# Interface substitutions in a minibinder against a DUF4286 protein

The target is a DUF4286 domain-containing protein from Thermoflavifilum.

Target sequence: MIICNITWNVSTEALERWQNWLRHSWMPVLQQRDVRQLHFCRLLHQPDEGFTFTQQMGVQNMEAYQKLMQRLQPELQEMAQLLGTSVVYFQTVMEEISL

Starting binder sequence: SPLSLEEIIERLIEALEENGGYDADELREEVREIERNSGSGAVQVVIIYLLAKFAAVIAKKIRKGDDVDKAVEQFKDLAKALSENGFLVVLFVN

Predicted starting complex, target first:
């Protein structure tokens, strides 16, 4: 399984609008997809600037990851239009190993 | 030859000190604490934790109107080194 972790830094001023976007645009799309191990977390050790959240999601393979990211592009474009530089984020893509 | 994950972690710490004013010895102690508590997944936790701090430094520079070019370039160089170790990392700045 491929694990995608998204880490978001959200300005204090944009937090409420970003959370509304999550609830109404982002999460409904994820819930309609074949996505596993969906976790949404706030970092316990917050940075000096904004608020940091992480989200993990699992997909079958790299092809499924690429299709998911293509499906999520309209939602990410909406976020960019609404919030601009108030949200900075990065993805970390990893393969799950069996222990 | 590609950098090891340990070398990349050290470079992340140095970049945070340079760009974010972090105390590098305090960051090294935080890394050691994560490693003590995380078992086999410690490396991924450390990398994501340090990358999250670096993204916050970049966010702070953007929101203050500071020049971000050096910090963004360093993030991208470290992301490339991580990708060579099987950690695909992509930064998104609007």
């Amino acid at each position: 399984m491929i694990i995608c972790n998204i880490t978001w830094n959200v300005s204090t001023e944009a937090l409420e609008r970003w959370q509304n976007w999550l609830r109404h645009s982002w999460m409904p799309v994820l819930q309609q997809r074949d996505v596993r191990q969906l976790h949404f977390c706030r970092l316990l050790h917050q940075p000096d600037e904004g608020f940091t959240f992480t989200q993990q999601m699992g997909v079958q393979n790299m092809e499924a990851y690429q299709k998911l990211m293509q499906r999520l592009q309209p939602e990410l474009q909406e976020m960019a239009q609404l919030l601009g530089t108030s949200v900075v984020y990065f993805q970390t893509v990893m393969e799950e190993i069996s222990l | 030859s590609p950098l090891s994950l340990e070398e990349i972690i050290e470079r992340l710490i140095e970049a945070l000190e340079e760009n974010g004013g972090y105390d590098a010895d305090e960051l090294r102690e935080e890394v050691r604490e994560i490693e003590r508590n995380s078992g086999s997944g410690a490396v991924q936790v450390v990398i994501i934790y340090l990358l999250a701090k670096f993204a916050a430094v970049i966010a702070k520079k953007i929101r203050k109107g500071d020049d971000v070019d050096k910090a963004v370039e360093q993030f991208k160089d470290l992301a490339k080194a991580l990708s060579e170790n099987g950690f695909l990392v992509v930064l998104f700045v609007n």

All structures and changes in binding described here are computed predictions, and none has been measured.

## Helix 3 and the paired strand

Design 1 introduces p.Tyr49Ser/p.Ala59Val/p.Phe87Ile, which in the model seems to hurt binding relative to the starting binder. In binder helix 3, Ser49 gives up the tyrosine's hydrogen bond and packing with target His45, while Val59 touches target Asn9 and Val88 as alanine does. Loop residue Ile87 only grazes target Met94, against which phenylalanine rests. Binder Arg63 also loses its hydrogen bonds to target Asn9, although it gains a salt bridge with Glu13. No single substitution can be blamed, and none is kept.

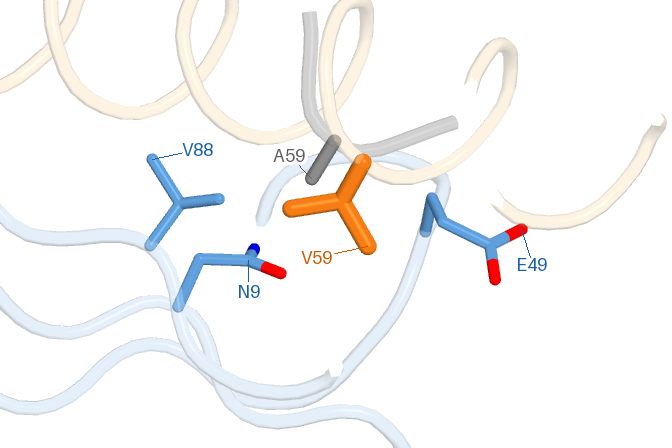
Binder p.Ala59Val beside target Asn9, Glu49 and Val88, with the old side chain in gray, the new one in orange and target residues in blue. Each close-up shows one of several predicted models, with close polar atoms joined by dashes; the text follows the consensus of the predictions, so the two can differ.

In design 2, predicted binding after p.Leu91Glu is worse than that of the starting binder, which remains the best design so far. Leu91, in the binder's strand, lightly touches target Val88, Tyr89 and Phe90, whereas glutamate brushes only Tyr89. Neighboring contacts are both gained and lost. A charge may be poorly suited to these largely nonpolar surroundings.

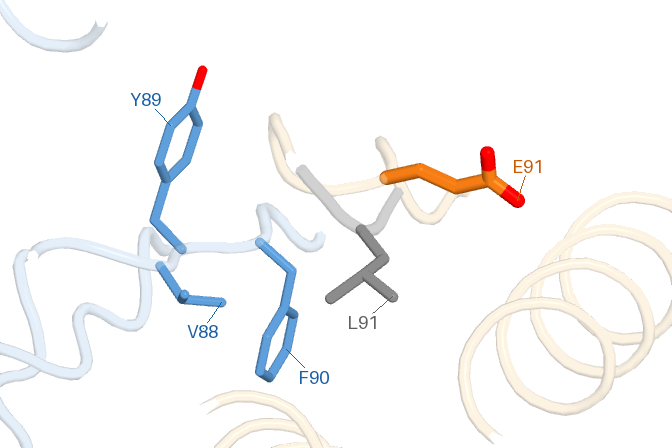
Binder p.Leu91Glu with target Val88, Tyr89 and Phe90.

Design 3 carries p.Arg63Lys/p.Leu91Phe/p.Phe92Leu, and the computed consequence for complex formation is a large loss. The binder cannot be placed reliably, so its new contacts are unknown. In the starting binder, Arg63 of helix 3 hydrogen-bonds to target Asn9 and Ser86 and forms a salt bridge with Glu49, while strand residue Phe92 lies against target Tyr89 and Gln91. Lysine keeps the charge but may not reproduce the arginine's network, though either strand substitution could also contribute.

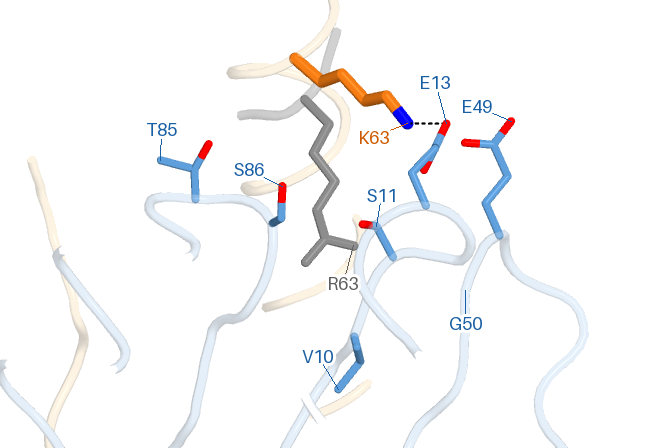
Binder p.Arg63Lys amid target residues including Ser11, Glu13, Glu49 and Ser86.

In design 4, p.Leu91Ile appears to impair modelled binding. Ile91 makes a backbone hydrogen bond with target Gln91, but binder Phe87, Phe92 and Asn94 lose their packing against target Met94, Gln91 and Ala80, respectively. Since both an isomer and a charged residue fare worse here, the shape of leucine may help to seat the strand.

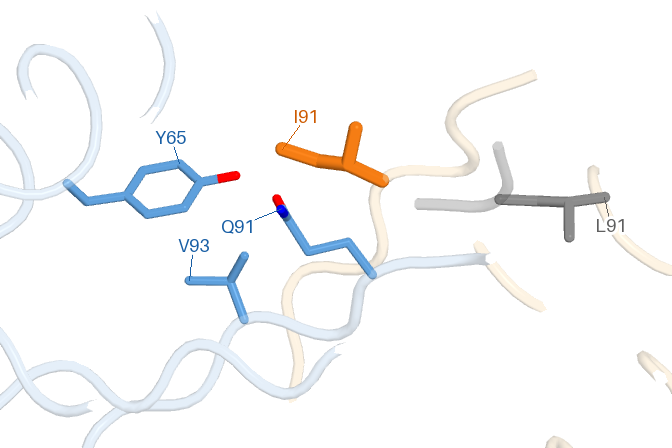
Binder p.Leu91Ile near target Tyr65, Gln91 and Val93, with the old binder superimposed on the new pose.

In silico, p.Tyr49Val/p.Arg63Gln/p.Val90Glu, design 5, should lower affinity for the target. No dependable arrangement of the complex emerges. The substitutions remove the ring that meets target His45 and the charge that pairs with target Glu49, and they put an acid in the strand opposite target Gln91. Their effects cannot be separated, and the starting binder is retained.

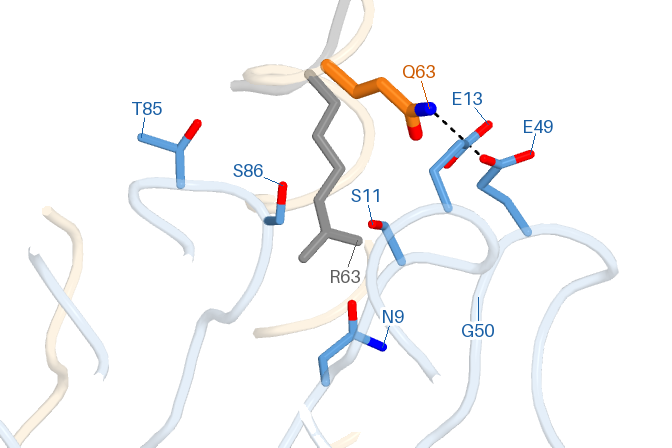
Binder p.Arg63Gln with nearby target residues, among them Asn9, Ser11, Glu49 and Ser86.

Design 6 makes the single substitution p.Val90Thr, which seems to help predicted binding. Like valine, threonine at this strand position forms a backbone hydrogen bond with target Gln91, so the contacts do not explain the gain. Threonine may suit the site because it adds a hydroxyl while keeping the β-branched shape that strands favor. This becomes the best design so far.

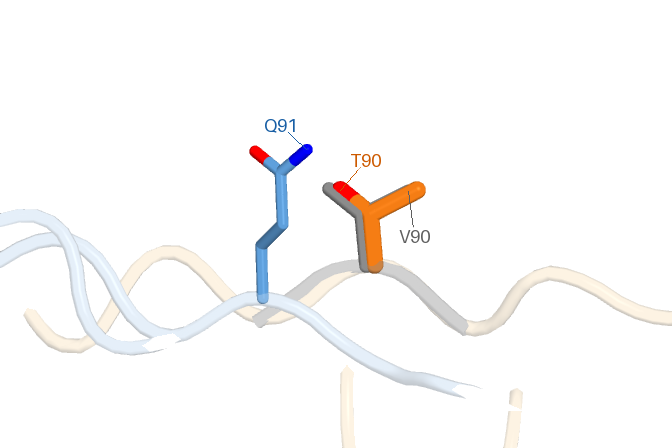
Binder p.Val90Thr opposite target Gln91.

Computed binding after p.Phe87Met, in design 7, is better than that of the best design so far. From the loop preceding the binder's strand, phenylalanine packs against target Met94, while methionine reaches both Met94 and Thr92. A flexible nonpolar chain probably follows this surface more closely than a rigid ring does. Met87 is carried forward with Thr90.

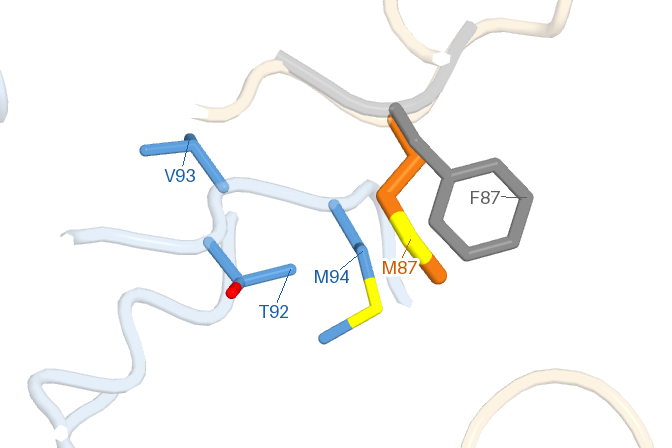
Binder p.Phe87Met with target Thr92, Val93 and Met94.

## The nonpolar center and its margins

For design 8, p.Ala55Leu/p.Val89Thr/p.Phe92Asn, the predicted consequence for complex formation is a gain. Ala55 in binder helix 3 contacts only target Phe90, whereas leucine also reaches Thr7, Trp8, Asn9, Val88 and Tyr89. Binder Thr89 remains marginal to the interface, and Asn92 preserves the backbone hydrogen bond and packing with target Tyr89. Better filling of the space by Leu55 is a plausible cause, although no design isolates it. All three substitutions join the best design so far.

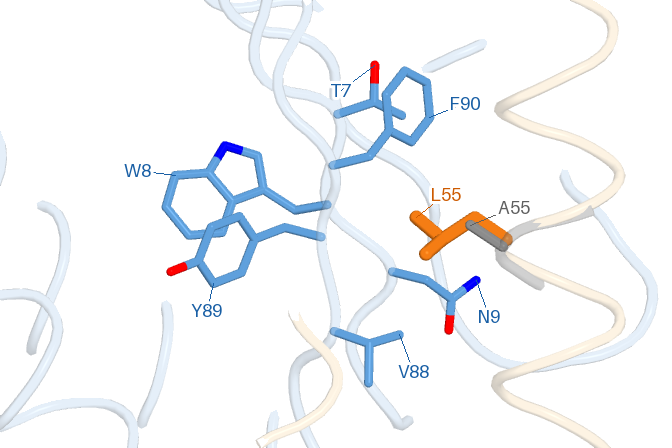
Binder p.Ala55Leu with target Thr7, Trp8, Asn9, Val88, Tyr89 and Phe90.

In design 9, p.Val93Leu appears to have essentially no effect on modelled binding. This binder loop residue, just past the strand, rests against target Val88 in either form. The longer side chain finds no additional partner, and valine stays.

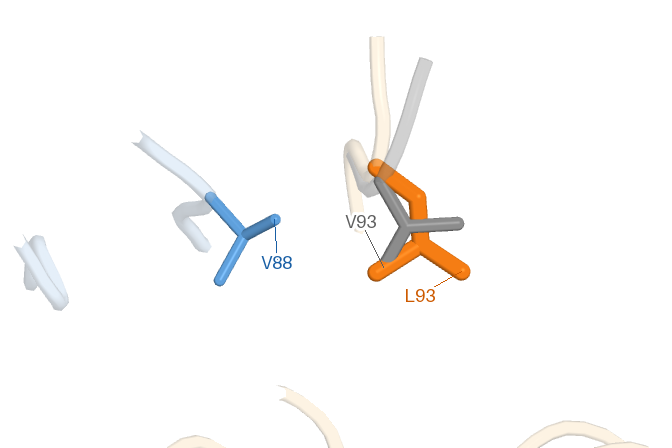
Binder p.Val93Leu next to target Val88.

By computation, p.Lys60Arg in design 10 should leave affinity about the same. Both side chains extend from binder helix 3 to lie against target Glu49, and arginine adds no new interaction. Either long, positively charged residue seems acceptable beside this acidic loop, and lysine is retained.

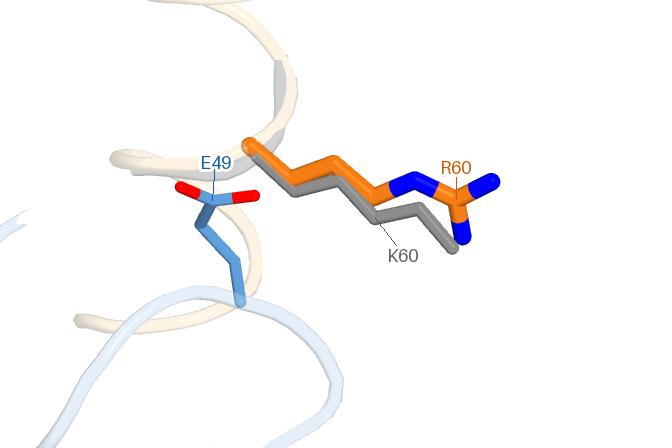
Binder p.Lys60Arg next to target Glu49.

Design 11 combines p.Ala52Trp/p.Arg63Ser/p.Gly86Ile, which seems to hurt predicted binding severely. The model yields no trustworthy placement of the binder. Before substitution, Ala52 in helix 3 just reaches target Thr7, Leu43, Thr52 and Phe90, and loop residue Gly86 skims target Val93 and Met94. Bulky replacements could crowd either site, and serine is probably too short to take over from binder Arg63. The set is discarded.

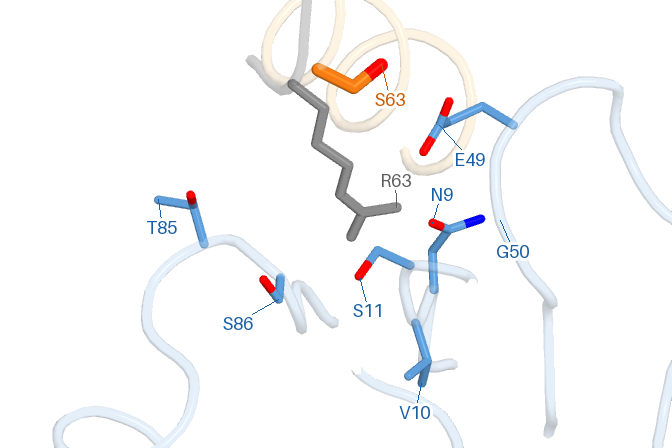
Binder p.Arg63Ser near target Asn9, Ser11, Glu49 and Ser86, with the variant superimposed on the earlier design's pose.

## The binder helices and the target surface

In design 12, expected binding after p.Asn19Phe is on par with that of the best design so far. Position 19 lies in binder helix 1, where neither residue makes lasting contact with the target. The added ring apparently has nothing on the target to engage, and it is not adopted.

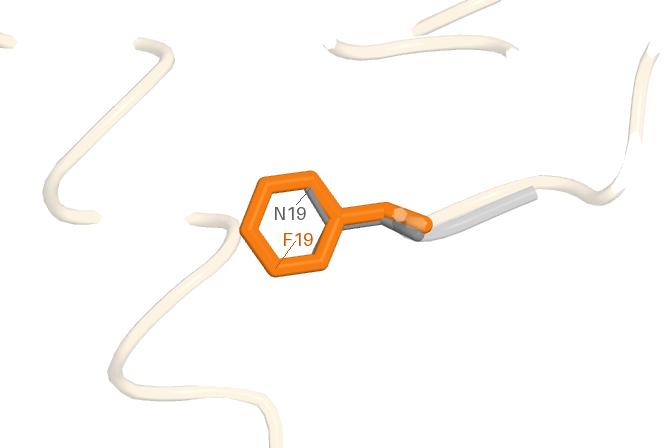
Binder p.Asn19Phe, with no target residue close enough to be drawn.

Design 13 carries p.Arg63Gly alone, and the modelled consequence for complex formation is a loss. Binder Arg63 hydrogen-bonds to the backbone of target Asn9, Thr85 and Ser86 and to the Asn9 side chain, besides pairing with Glu49. Glycine does none of this. New packing of binder Ser40 against target Leu99, and of binder Lys60 against target Asp48, does not compensate. This isolated substitution supports a role for the arginine as a polar anchor, though glycine may also loosen the helix.

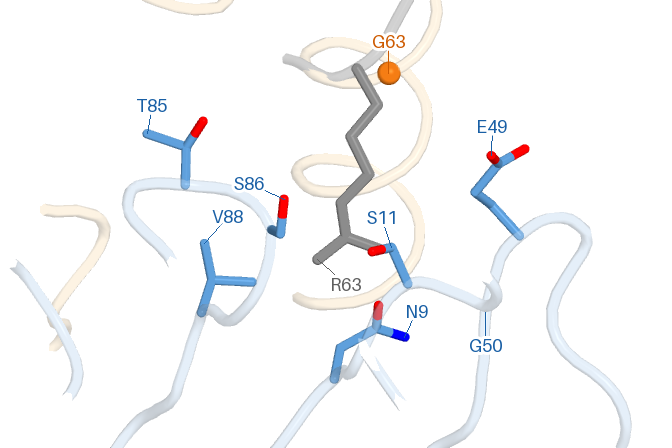
Binder p.Arg63Gly with target residues including Asn9, Ser11, Glu49, Thr85 and Ser86.

In design 14, p.Ala52Ile appears to impair computed binding. Isoleucine turns the alanine's glancing contacts with target Leu43 and Phe90 into firm packing. Elsewhere on the same helix, however, binder Ile48 loses its packing with target Asn5, as does binder Leu55 with target Trp8. The larger residue may act as a wedge that gains local contact at its neighbors' expense, and alanine stays.

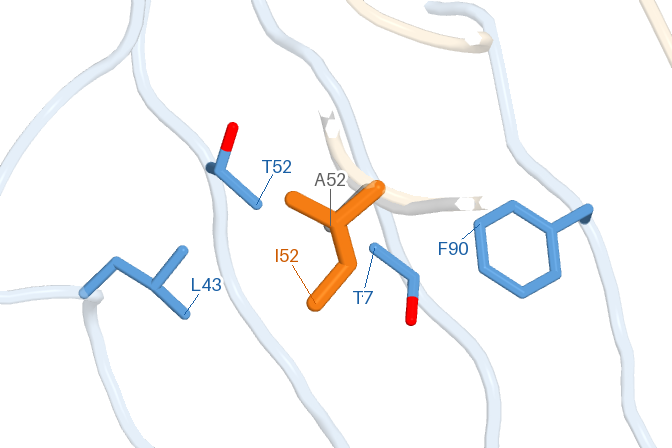
Binder p.Ala52Ile with target Thr7, Leu43, Thr52 and Phe90.

In silico, p.Phe75Leu, design 15, should lower affinity sharply. Phe75 in binder helix 4 packs against target Phe90, and leucine has no stable contact with the target. The size of the loss suggests that the ring completes the nonpolar cluster around target Phe90, alongside binder Leu51 and Leu55. It may also support the binder's own fold. Phe75 is retained.

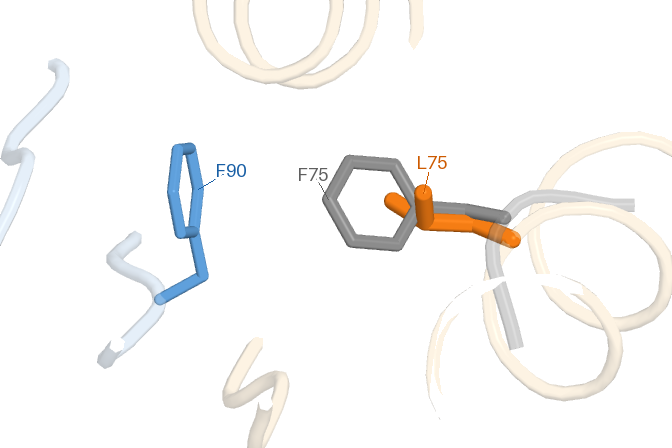
Binder p.Phe75Leu beside target Phe90.

Predicted binding after p.Leu51Gln/p.Arg63Pro/p.Leu91Trp, in design 16, is far worse than that of the best design so far. The complex is too uncertain for new contacts to be assigned, but each substitution is a possible cause. Glutamine puts a polar group where binder Leu51 meets target Phe90. Proline removes the arginine network and can distort helix 3, and tryptophan adds bulk at a strand position sensitive even to isoleucine.

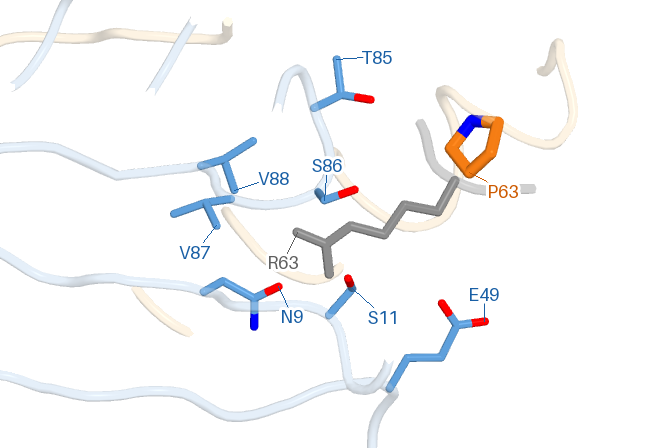
Binder p.Arg63Pro among target residues including Asn9, Glu49, Thr85 and Ser86.

For design 17, p.Ala52Asn/p.Lys60Glu/p.Asn92Asp, the computed result is that binding seems to suffer greatly. Binder Asn52 gains a hydrogen bond to target Thr7, and binder Asp92 gains one to target Tyr89. Glu60, however, sits close to the like charge of target Asp48, in place of the lysine's contact with Glu49. Binder Arg63 also loses its bond to target Thr85 and its packing with Glu49 and Ser86. Repulsion and a disturbed anchor may outweigh the new bonds, though the substitutions are not tested separately.

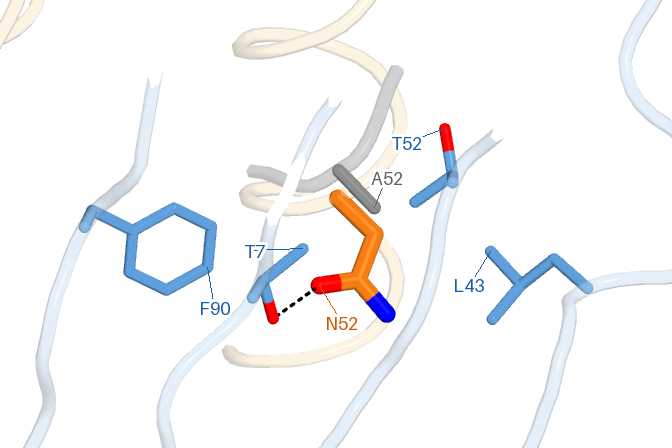
Binder p.Ala52Asn with target Thr7, Leu43, Thr52 and Phe90.

In design 18, p.Ala59Lys/p.Arg63Trp/p.Asn94Asp brings a large predicted loss in complex formation. Binder Lys59 extends beyond the alanine's contact with target Asn9 to hydrogen-bond with Ser11 and the backbone of Ser86. Trp63 keeps only packing against target Glu49, without the arginine's polar bonds. At the binder's C terminus, Asp94 loses the hydrogen bond to the backbone of target Gly84. The lysine's new contacts apparently cannot offset these losses, and the set is not kept.

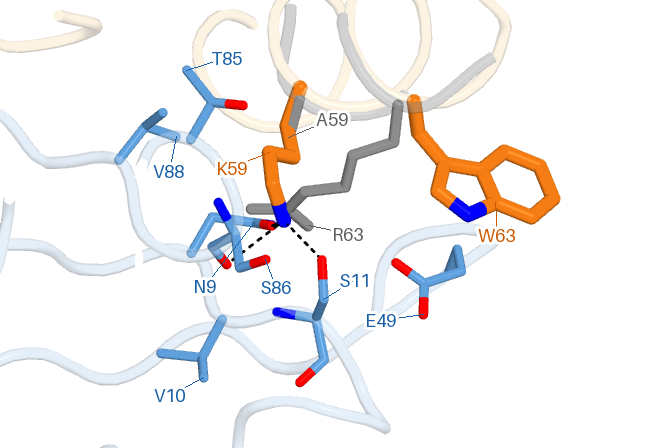
Binder p.Arg63Trp and p.Ala59Lys with target residues including Asn9, Ser11, Glu49, Ser86 and Val88.

## The assembled interface

The best design overall is design 8, which differs from the start by p.Ala55Leu/p.Phe87Met/p.Val89Thr/p.Val90Thr/p.Phe92Asn. Its predicted binding is far better than that of the starting binder, and its interface is modelled with confidence.

Final binder sequence: SPLSLEEIIERLIEALEENGGYDADELREEVREIERNSGSGAVQVVIIYLLAKFLAVIAKKIRKGDDVDKAVEQFKDLAKALSENGMLTTLNVN

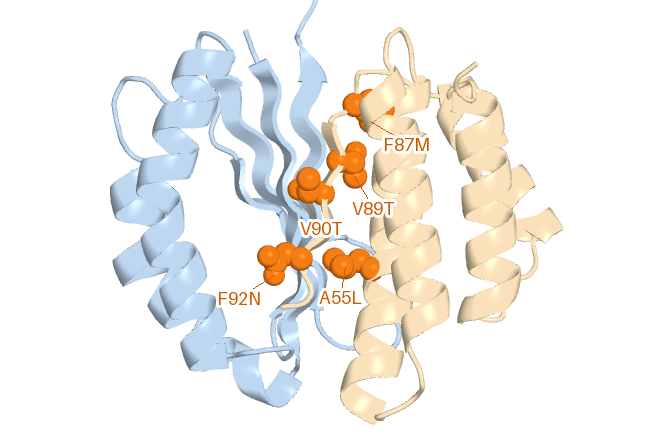
The whole final complex, with the target in pale blue, the binder in pale orange and the side chains that differ from the start as orange spheres.

The predictions favor a binder that surrounds target Phe90 with nonpolar side chains: leucine at binder position 51, phenylalanine at 75 and probably leucine at 55, which arrives in a group of substitutions. They also favor backbone pairing along the target's strand, with binder Leu88, Thr90 and Asn92 bonded to target Val93, Gln91 and Tyr89. This pairing accepts neutral polar side chains, and threonine is preferred to valine at binder position 90. Leucine is the best residue tried at 91, and methionine at 87 suits target Thr92 and Met94.

On the polar side, the predictions favor arginine at binder position 63, where it links target backbone groups with Asn9 and Glu49. Every design that replaces it fares worse. Lysine and arginine serve about equally at binder position 60.

The computed outcomes argue against enlarging binder Ala52, shortening Phe75 to leucine, or replacing Arg63 or Leu91. Less directly, they argue against placing an acid near target Asp48 and Glu49. Extra nonpolar bulk at binder positions 19 and 93 brings no predicted benefit, and a new local contact is no guarantee of improvement when established contacts are lost around it.